The target is the ethyl tert-butyl ether degradation protein EthD, from Pseudomonadota.

Target sequence: MLVVLGFYRRKPGLSHQEFSDYWTNVHGPMLRDHPDIAPHIKYYVQHHLEPNPSGDMRDIGFDGFSEAWYDSAEDRARVVQSAAFQAIREDEAMFIDLTQTRVSVIDTQRVIIDNR

Starting minibinder: GVKIYKVYYEDAYGNIRPLEEVTSPEDVKEAISFGPFVVVSDDKGDVQFVNIDDDVTTPEELLENIEEKLKEKVGDDVELVPAGQ

Computed backbone of the complex, before any changes:
């Protein structure tokens, strides 16, 4: 299982709410509804960070981050390099400042407490 | 006037990185394999995705081809500048 985090800053000129609404209502369905993409993503969650307009030490420079799970790095590579995924990447330019995007792969997950 | 753009490529992880990090023919081959190049105006109000020709092999040829493809989309009054800031 490969777990990937994508950290996004909103495109200049958008409010946080405009960014969050577009991400969930426009961008998210493009992933969910695409037959060549959705079956390869085992889990997809959008983490919308709190809006923090000024002076707060919790401001890490992003408006949100995605968490996406794939069966393997090979499976992810095939999806993200596909022609189908190019439309997803181009749609990111509608609401994300692409120059600020940061992507990280989770090395290991170690559950310490699970009271769910 | 001349509109100024900065060029970025997408790495294997999906990070958008300055084109200046592409310094060898091997870097060119890898960068081309991940998709179109991202060209961003100074005010970030214009973002273009540029596909380049398959026969590009050097960083200099790459930059020239990107500029040519950009001009096809937005007109001849453009200048590409270093993005590493």

All structures and binding outcomes described here are computed, not measured.

## Trial 1: Position 40

Changing the binder's Val40 to Pro lowers predicted affinity relative to the start, which remains the working design. Val40 sits in the third strand and only grazes the target's Thr99, yet the variant cannot be placed reliably on EthD. Proline lacks a backbone NH, so it may disrupt strand pairing.

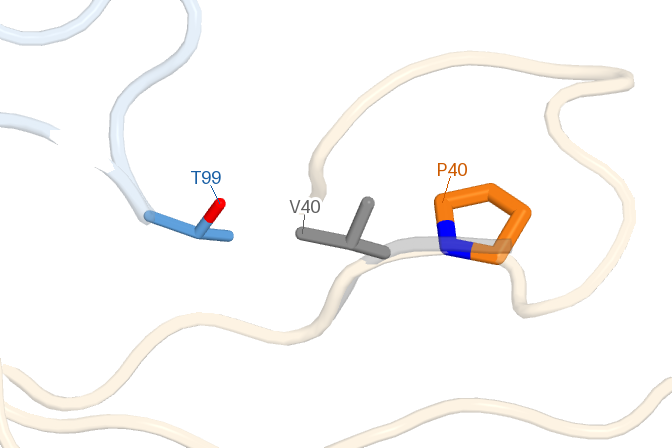
Val40 to Pro near the target's Thr99, with the old side chain gray, the new one orange and the target blue. Dashes in these pictures mark polar contacts in a single prediction; the text follows the consensus of the predictions, so the two can differ.

## Trial 2: Positions 10 and 40

Glu10 to Gln and Val40 to Leu together leave predicted binding about the same, and neither is kept. In the first strand, Gln10 still rests against the target's Arg89, but a hydrogen bond replaces glutamate's salt bridge. Leu40, like valine, only brushes the target's Thr99.

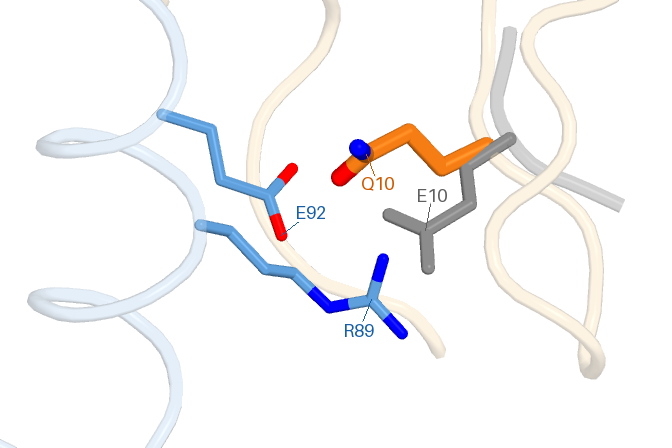
Glu10 to Gln beside the target's Arg89 and Glu92.

## Trial 3: Position 49

Phe49 to Ile underperforms in silico and is dropped. From the fourth strand, the phenylalanine lies against the target's Arg89, Glu90, Ala93 and Leu98. With isoleucine, no convincing complex emerges. A smaller, branched side chain probably cannot cover this helical patch as a flat ring does.

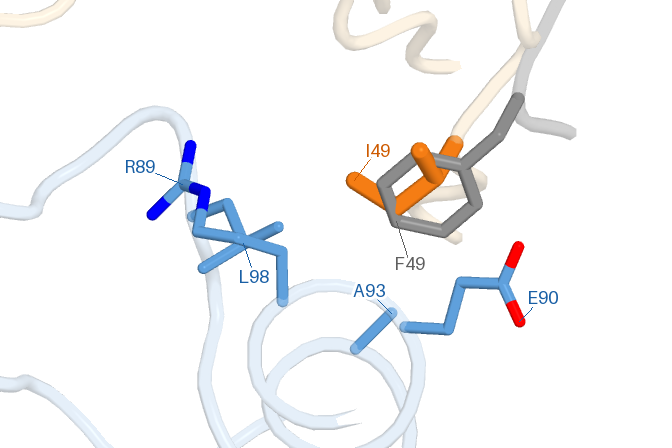
Phe49 to Ile among the target's Arg89, Glu90, Ala93 and Leu98.

## Trial 4: Position 10

With Glu10 to Asp, the design is predicted to bind far more tightly, and it becomes the working design. Aspartate keeps the salt bridge to the target's Arg89 while giving up glutamate's packing against it, and the binder's Val40 now settles onto the target's Thr99. The shorter acid may hold the charge pair in a geometry that lets the sheet sit more snugly.

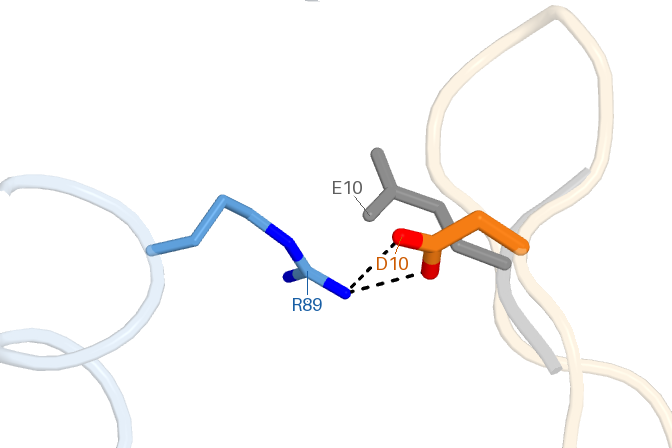
Glu10 to Asp beside the target's Arg89.

## Trial 5: Positions 44 and 49

The pairing of Lys44 to Leu and Phe49 to Leu comes out far behind in the prediction and is discarded. Lys44, in a loop, lies against the target's Pro12 and Asp97, forming a salt bridge with Asp97 and a hydrogen bond with Thr99. The variant lacks both this charged group and the ring at 49, and has no dependable binding mode. The trial cannot separate the two effects.

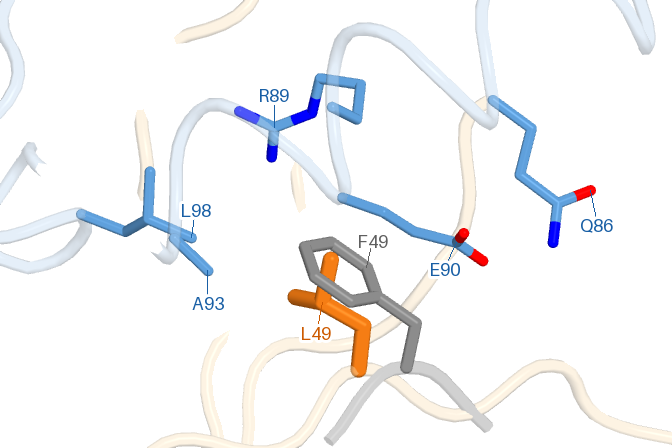
Phe49 to Leu with the target's Gln86, Arg89, Glu90, Ala93 and Leu98.

## Trial 6: Position 34

Phe34 to His makes little difference to predicted affinity and is not carried forward. Phe34, in the first helix, just reaches the target's Gln81, while histidine makes no lasting contact. There seems to be little to lose here.

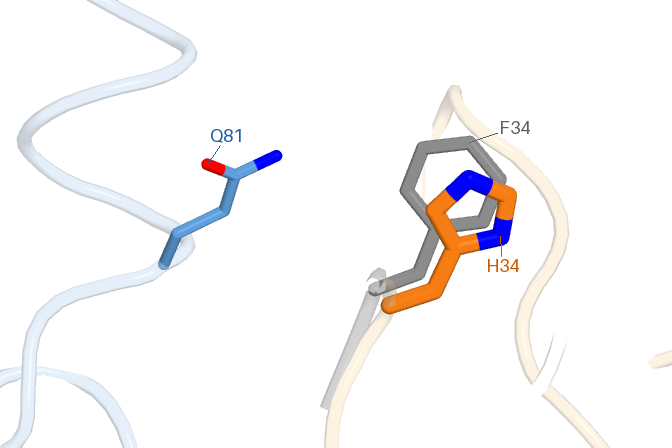
Phe34 to His near the target's Gln81.

## Trial 7: Position 45

Gly45 to Gln is predicted to boost binding and joins the working design. The loop glycine only skims the target's Lys11, whereas glutamine hydrogen-bonds to the backbone of neighbouring Pro12. A long side chain ending in an amide suits exposed loop backbone, which plausibly explains the gain.

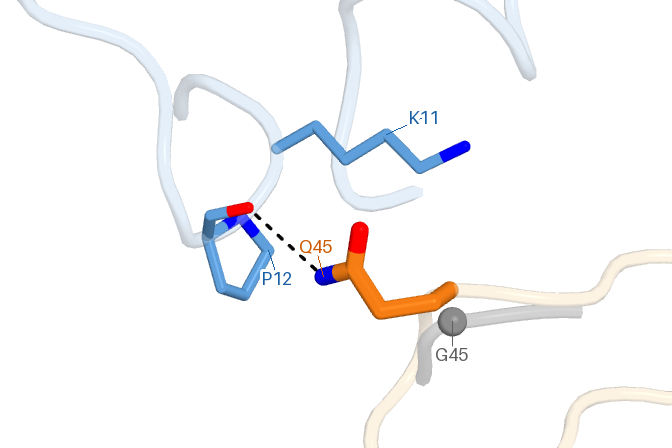
Gly45 to Gln beside the target's Lys11 and Pro12.

## Trial 8: Position 15

Predicted affinity is much lower with Asn15 to Ile, so asparagine stays. Asn15, in the second strand, nestles against the target's Val103 and hydrogen-bonds to its backbone. Isoleucine's side chain cannot make that bond, and the variant finds no reliable placement. The bond likely helps align the binder with the target's strand.

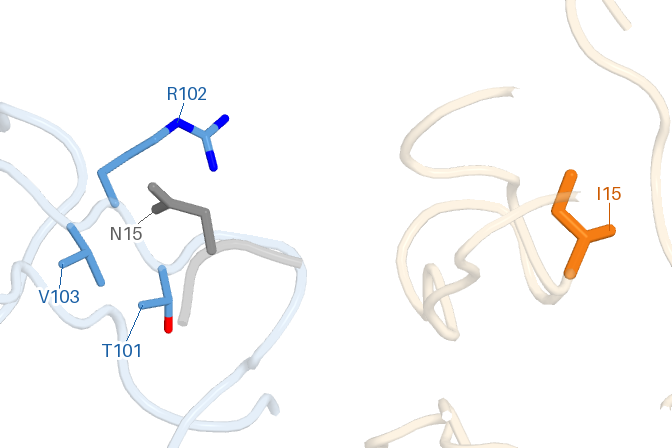
Asn15 to Ile, laid onto the earlier design's pose, with the target's Thr101, Arg102 and Val103.

## Trial 9: Position 48

Gln48 to Tyr comes out roughly level in the prediction and is left aside. Neither side chain at this fourth-strand position holds a contact with EthD. Next door, the binder's Phe49 shifts its packing from the target's Ala93 toward Leu98, with no apparent net effect.

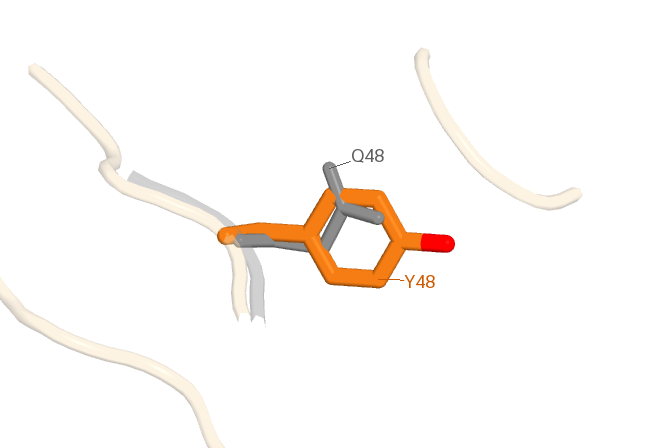
Gln48 to Tyr, with no target residue close enough to draw.

## Trial 10: Positions 44 and 49

Combining Lys44 to Tyr with Phe49 to Tyr is predicted to diminish binding sharply, and the working design stands. The modelled complex is too uncertain to read new contacts from. Tyr44 cannot form lysine's salt bridge with the target's Asp97, and Tyr49 adds a hydroxyl to the ring that meets the target's Arg89, Glu90 and Ala93. Either substitution, or both, could be responsible.

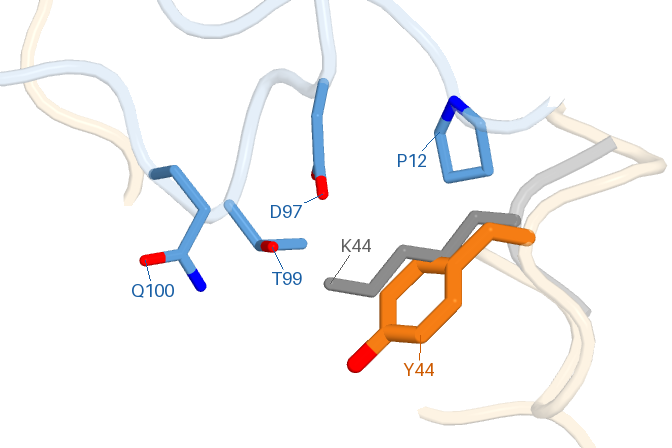
Lys44 to Tyr with the target's Pro12, Asp97, Thr99 and Gln100.

## Trial 11: Positions 12 and 13

A variant with Ala12 to Glu and Tyr13 to Asp outperforms the working design in silico, and both substitutions are kept. The loop's contacts hardly change. Asp13, like tyrosine, makes a backbone hydrogen bond to the target's Arg76 and leans on Val105. Ala12 grazes the target's Arg76 and Gln81, and Glu12 only Arg76. Elsewhere, the binder's Phe49 picks up its intermittent contact with the target's Leu98. Extra negative charge near Arg76 may help, but neither substitution can be credited alone.

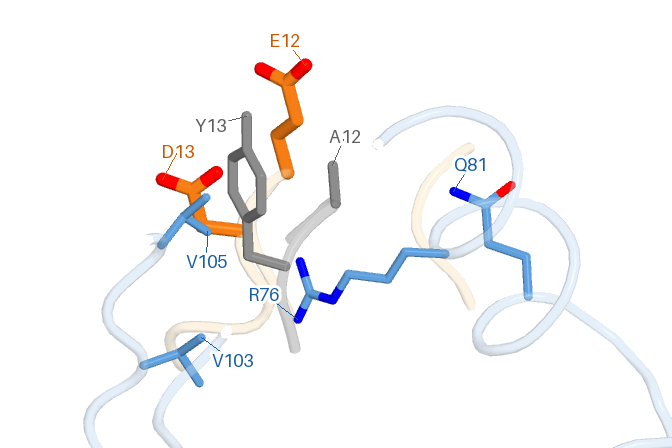
Tyr13 to Asp and Ala12 to Glu with the target's Arg76, Gln81, Val103 and Val105.

## Trial 12: Position 36

Pro36 to Thr falls far behind in the prediction and is rejected. Both loop residues make only glancing contact with the target's Gln86. The losses appear elsewhere: the binder's Asp13 and Ile16 stop packing against the target's Val105 and Thr99, respectively. Proline's rigidity may hold the binder in a shape that supports those contacts.

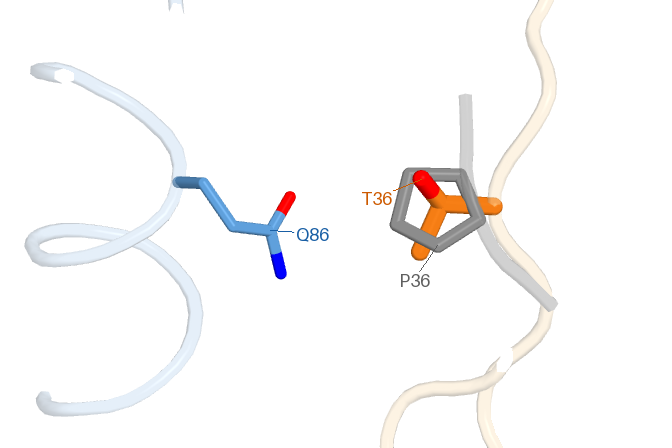
Pro36 to Thr near the target's Gln86.

## Trial 13: Position 15

Asn15 to Ile, now made on the updated working design, is again predicted to bind far more weakly and is dropped. The side chain that bonds to the backbone of the target's Val103 is gone, and no trustworthy complex is found. The new acids nearby evidently do not compensate.

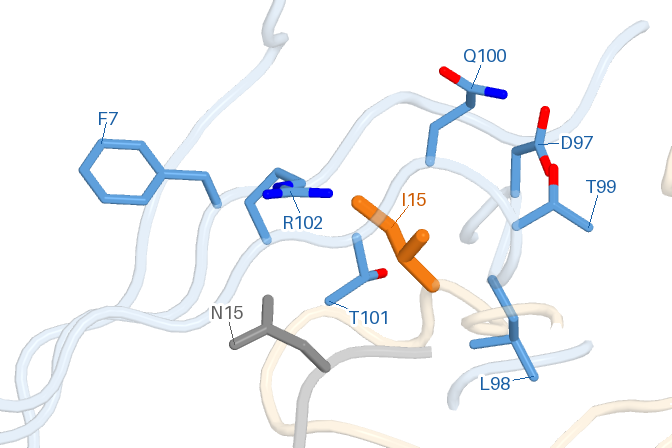
Asn15 to Ile, overlaid on the earlier design's pose, with the target's Phe7 and Asp97 through Arg102.

## Trial 14: Position 45

Gln45 to Phe gives lower predicted affinity, so glutamine remains. In the working design, Gln45 makes a backbone hydrogen bond to the target's Lys11 and also bonds to the backbone of Pro12. Phenylalanine merely brushes both. As with glycine, light contact seems a poor substitute for hydrogen bonding to this loop.

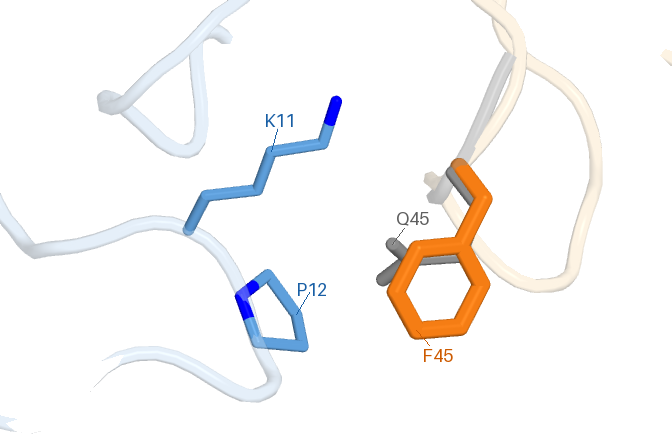
Gln45 to Phe beside the target's Lys11 and Pro12.

## Trial 15: Positions 44 and 47

Lys44 to Leu together with Val47 to Glu underperforms heavily in silico, and neither is adopted. Val47, in the fourth strand, sits against the target's Ala93, while Lys44 engages its Pro12, Asp97 and Thr99. The variant has no well-defined bound position. Pressing a charge against alanine's methyl group could be costly, although the change at 44 may also contribute.

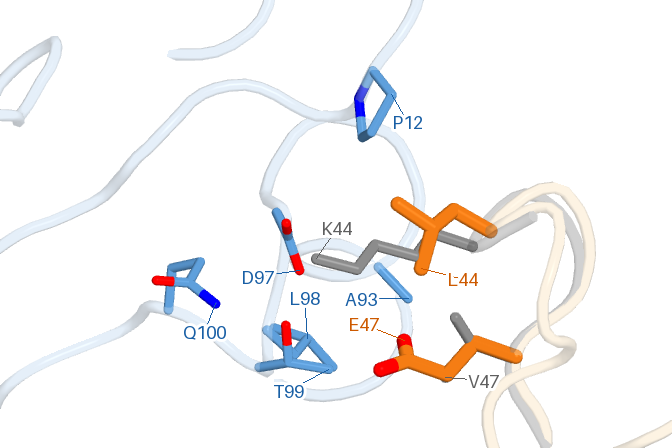
Lys44 to Leu and Val47 to Glu, laid onto the earlier design's pose, with the target's Pro12, Ala93 and Asp97 through Gln100.

## Trial 16: Position 44

Lys44 to Ile leaves predicted affinity essentially unchanged and is not kept. Isoleucine still rests on the target's Pro12 and Asp97, but loses the salt bridge to Asp97 and the hydrogen bond to Thr99. Packing may therefore be enough here. This hints that the partner substitutions at 47 and 49 matter in the earlier pairs, though leucine and tyrosine at 44 are never tested alone.

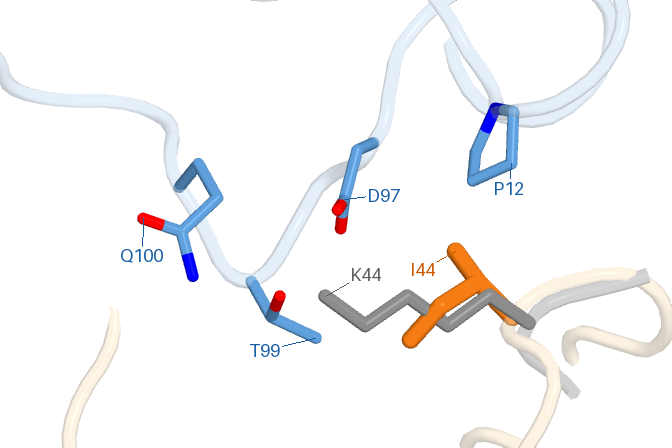
Lys44 to Ile with the target's Pro12, Asp97, Thr99 and Gln100.

## What EthD wants from a binder

The best design is the one from trial 11, carrying Glu10 to Asp, Ala12 to Glu, Tyr13 to Asp and Gly45 to Gln. It comes out far ahead of the start in the prediction, with a confidently modelled interface.

Final sequence: GVKIYKVYYDDEDGNIRPLEEVTSPEDVKEAISFGPFVVVSDDKQDVQFVNIDDDVTTPEELLENIEEKLKEKVGDDVELVPAGQ

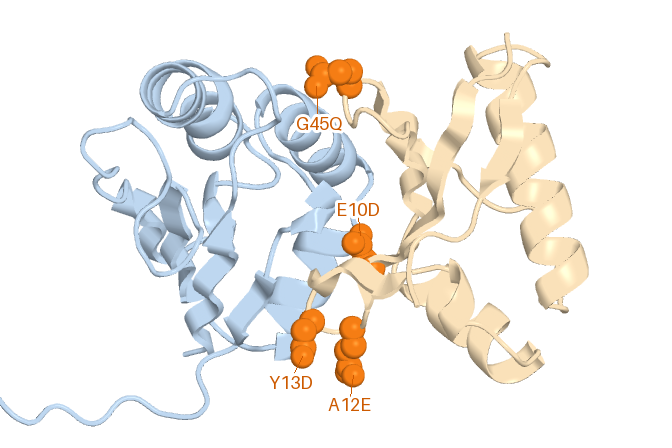
The final complex, with the target pale blue, the binder pale orange and side chains that differ from the start as orange spheres.

The predictions favor well-placed polar groups on the binder: a short acid at 10 for the target's Arg89, asparagine at 15 for the backbone of Val103, and glutamine at 45 for the loop at Lys11 and Pro12. They also favor acids at 12 and 13, as a pair, near the target's Arg76.

For packing, they prefer phenylalanine at 49 against the helical patch around the target's Ala93, with Val47 alongside. The binder's Tyr8, Ile16 and Val40 gather around the target's Thr99. Position 44 accepts lysine or isoleucine, while the peripheral positions 34 and 48 tolerate the substitutions tried.

The predictions argue against isoleucine at 15 or 49, phenylalanine at 45, proline in the strand at 40, and threonine in place of Pro36. Glutamate at 47 and leucine or tyrosine at 49 also look risky, though that evidence comes only from paired substitutions.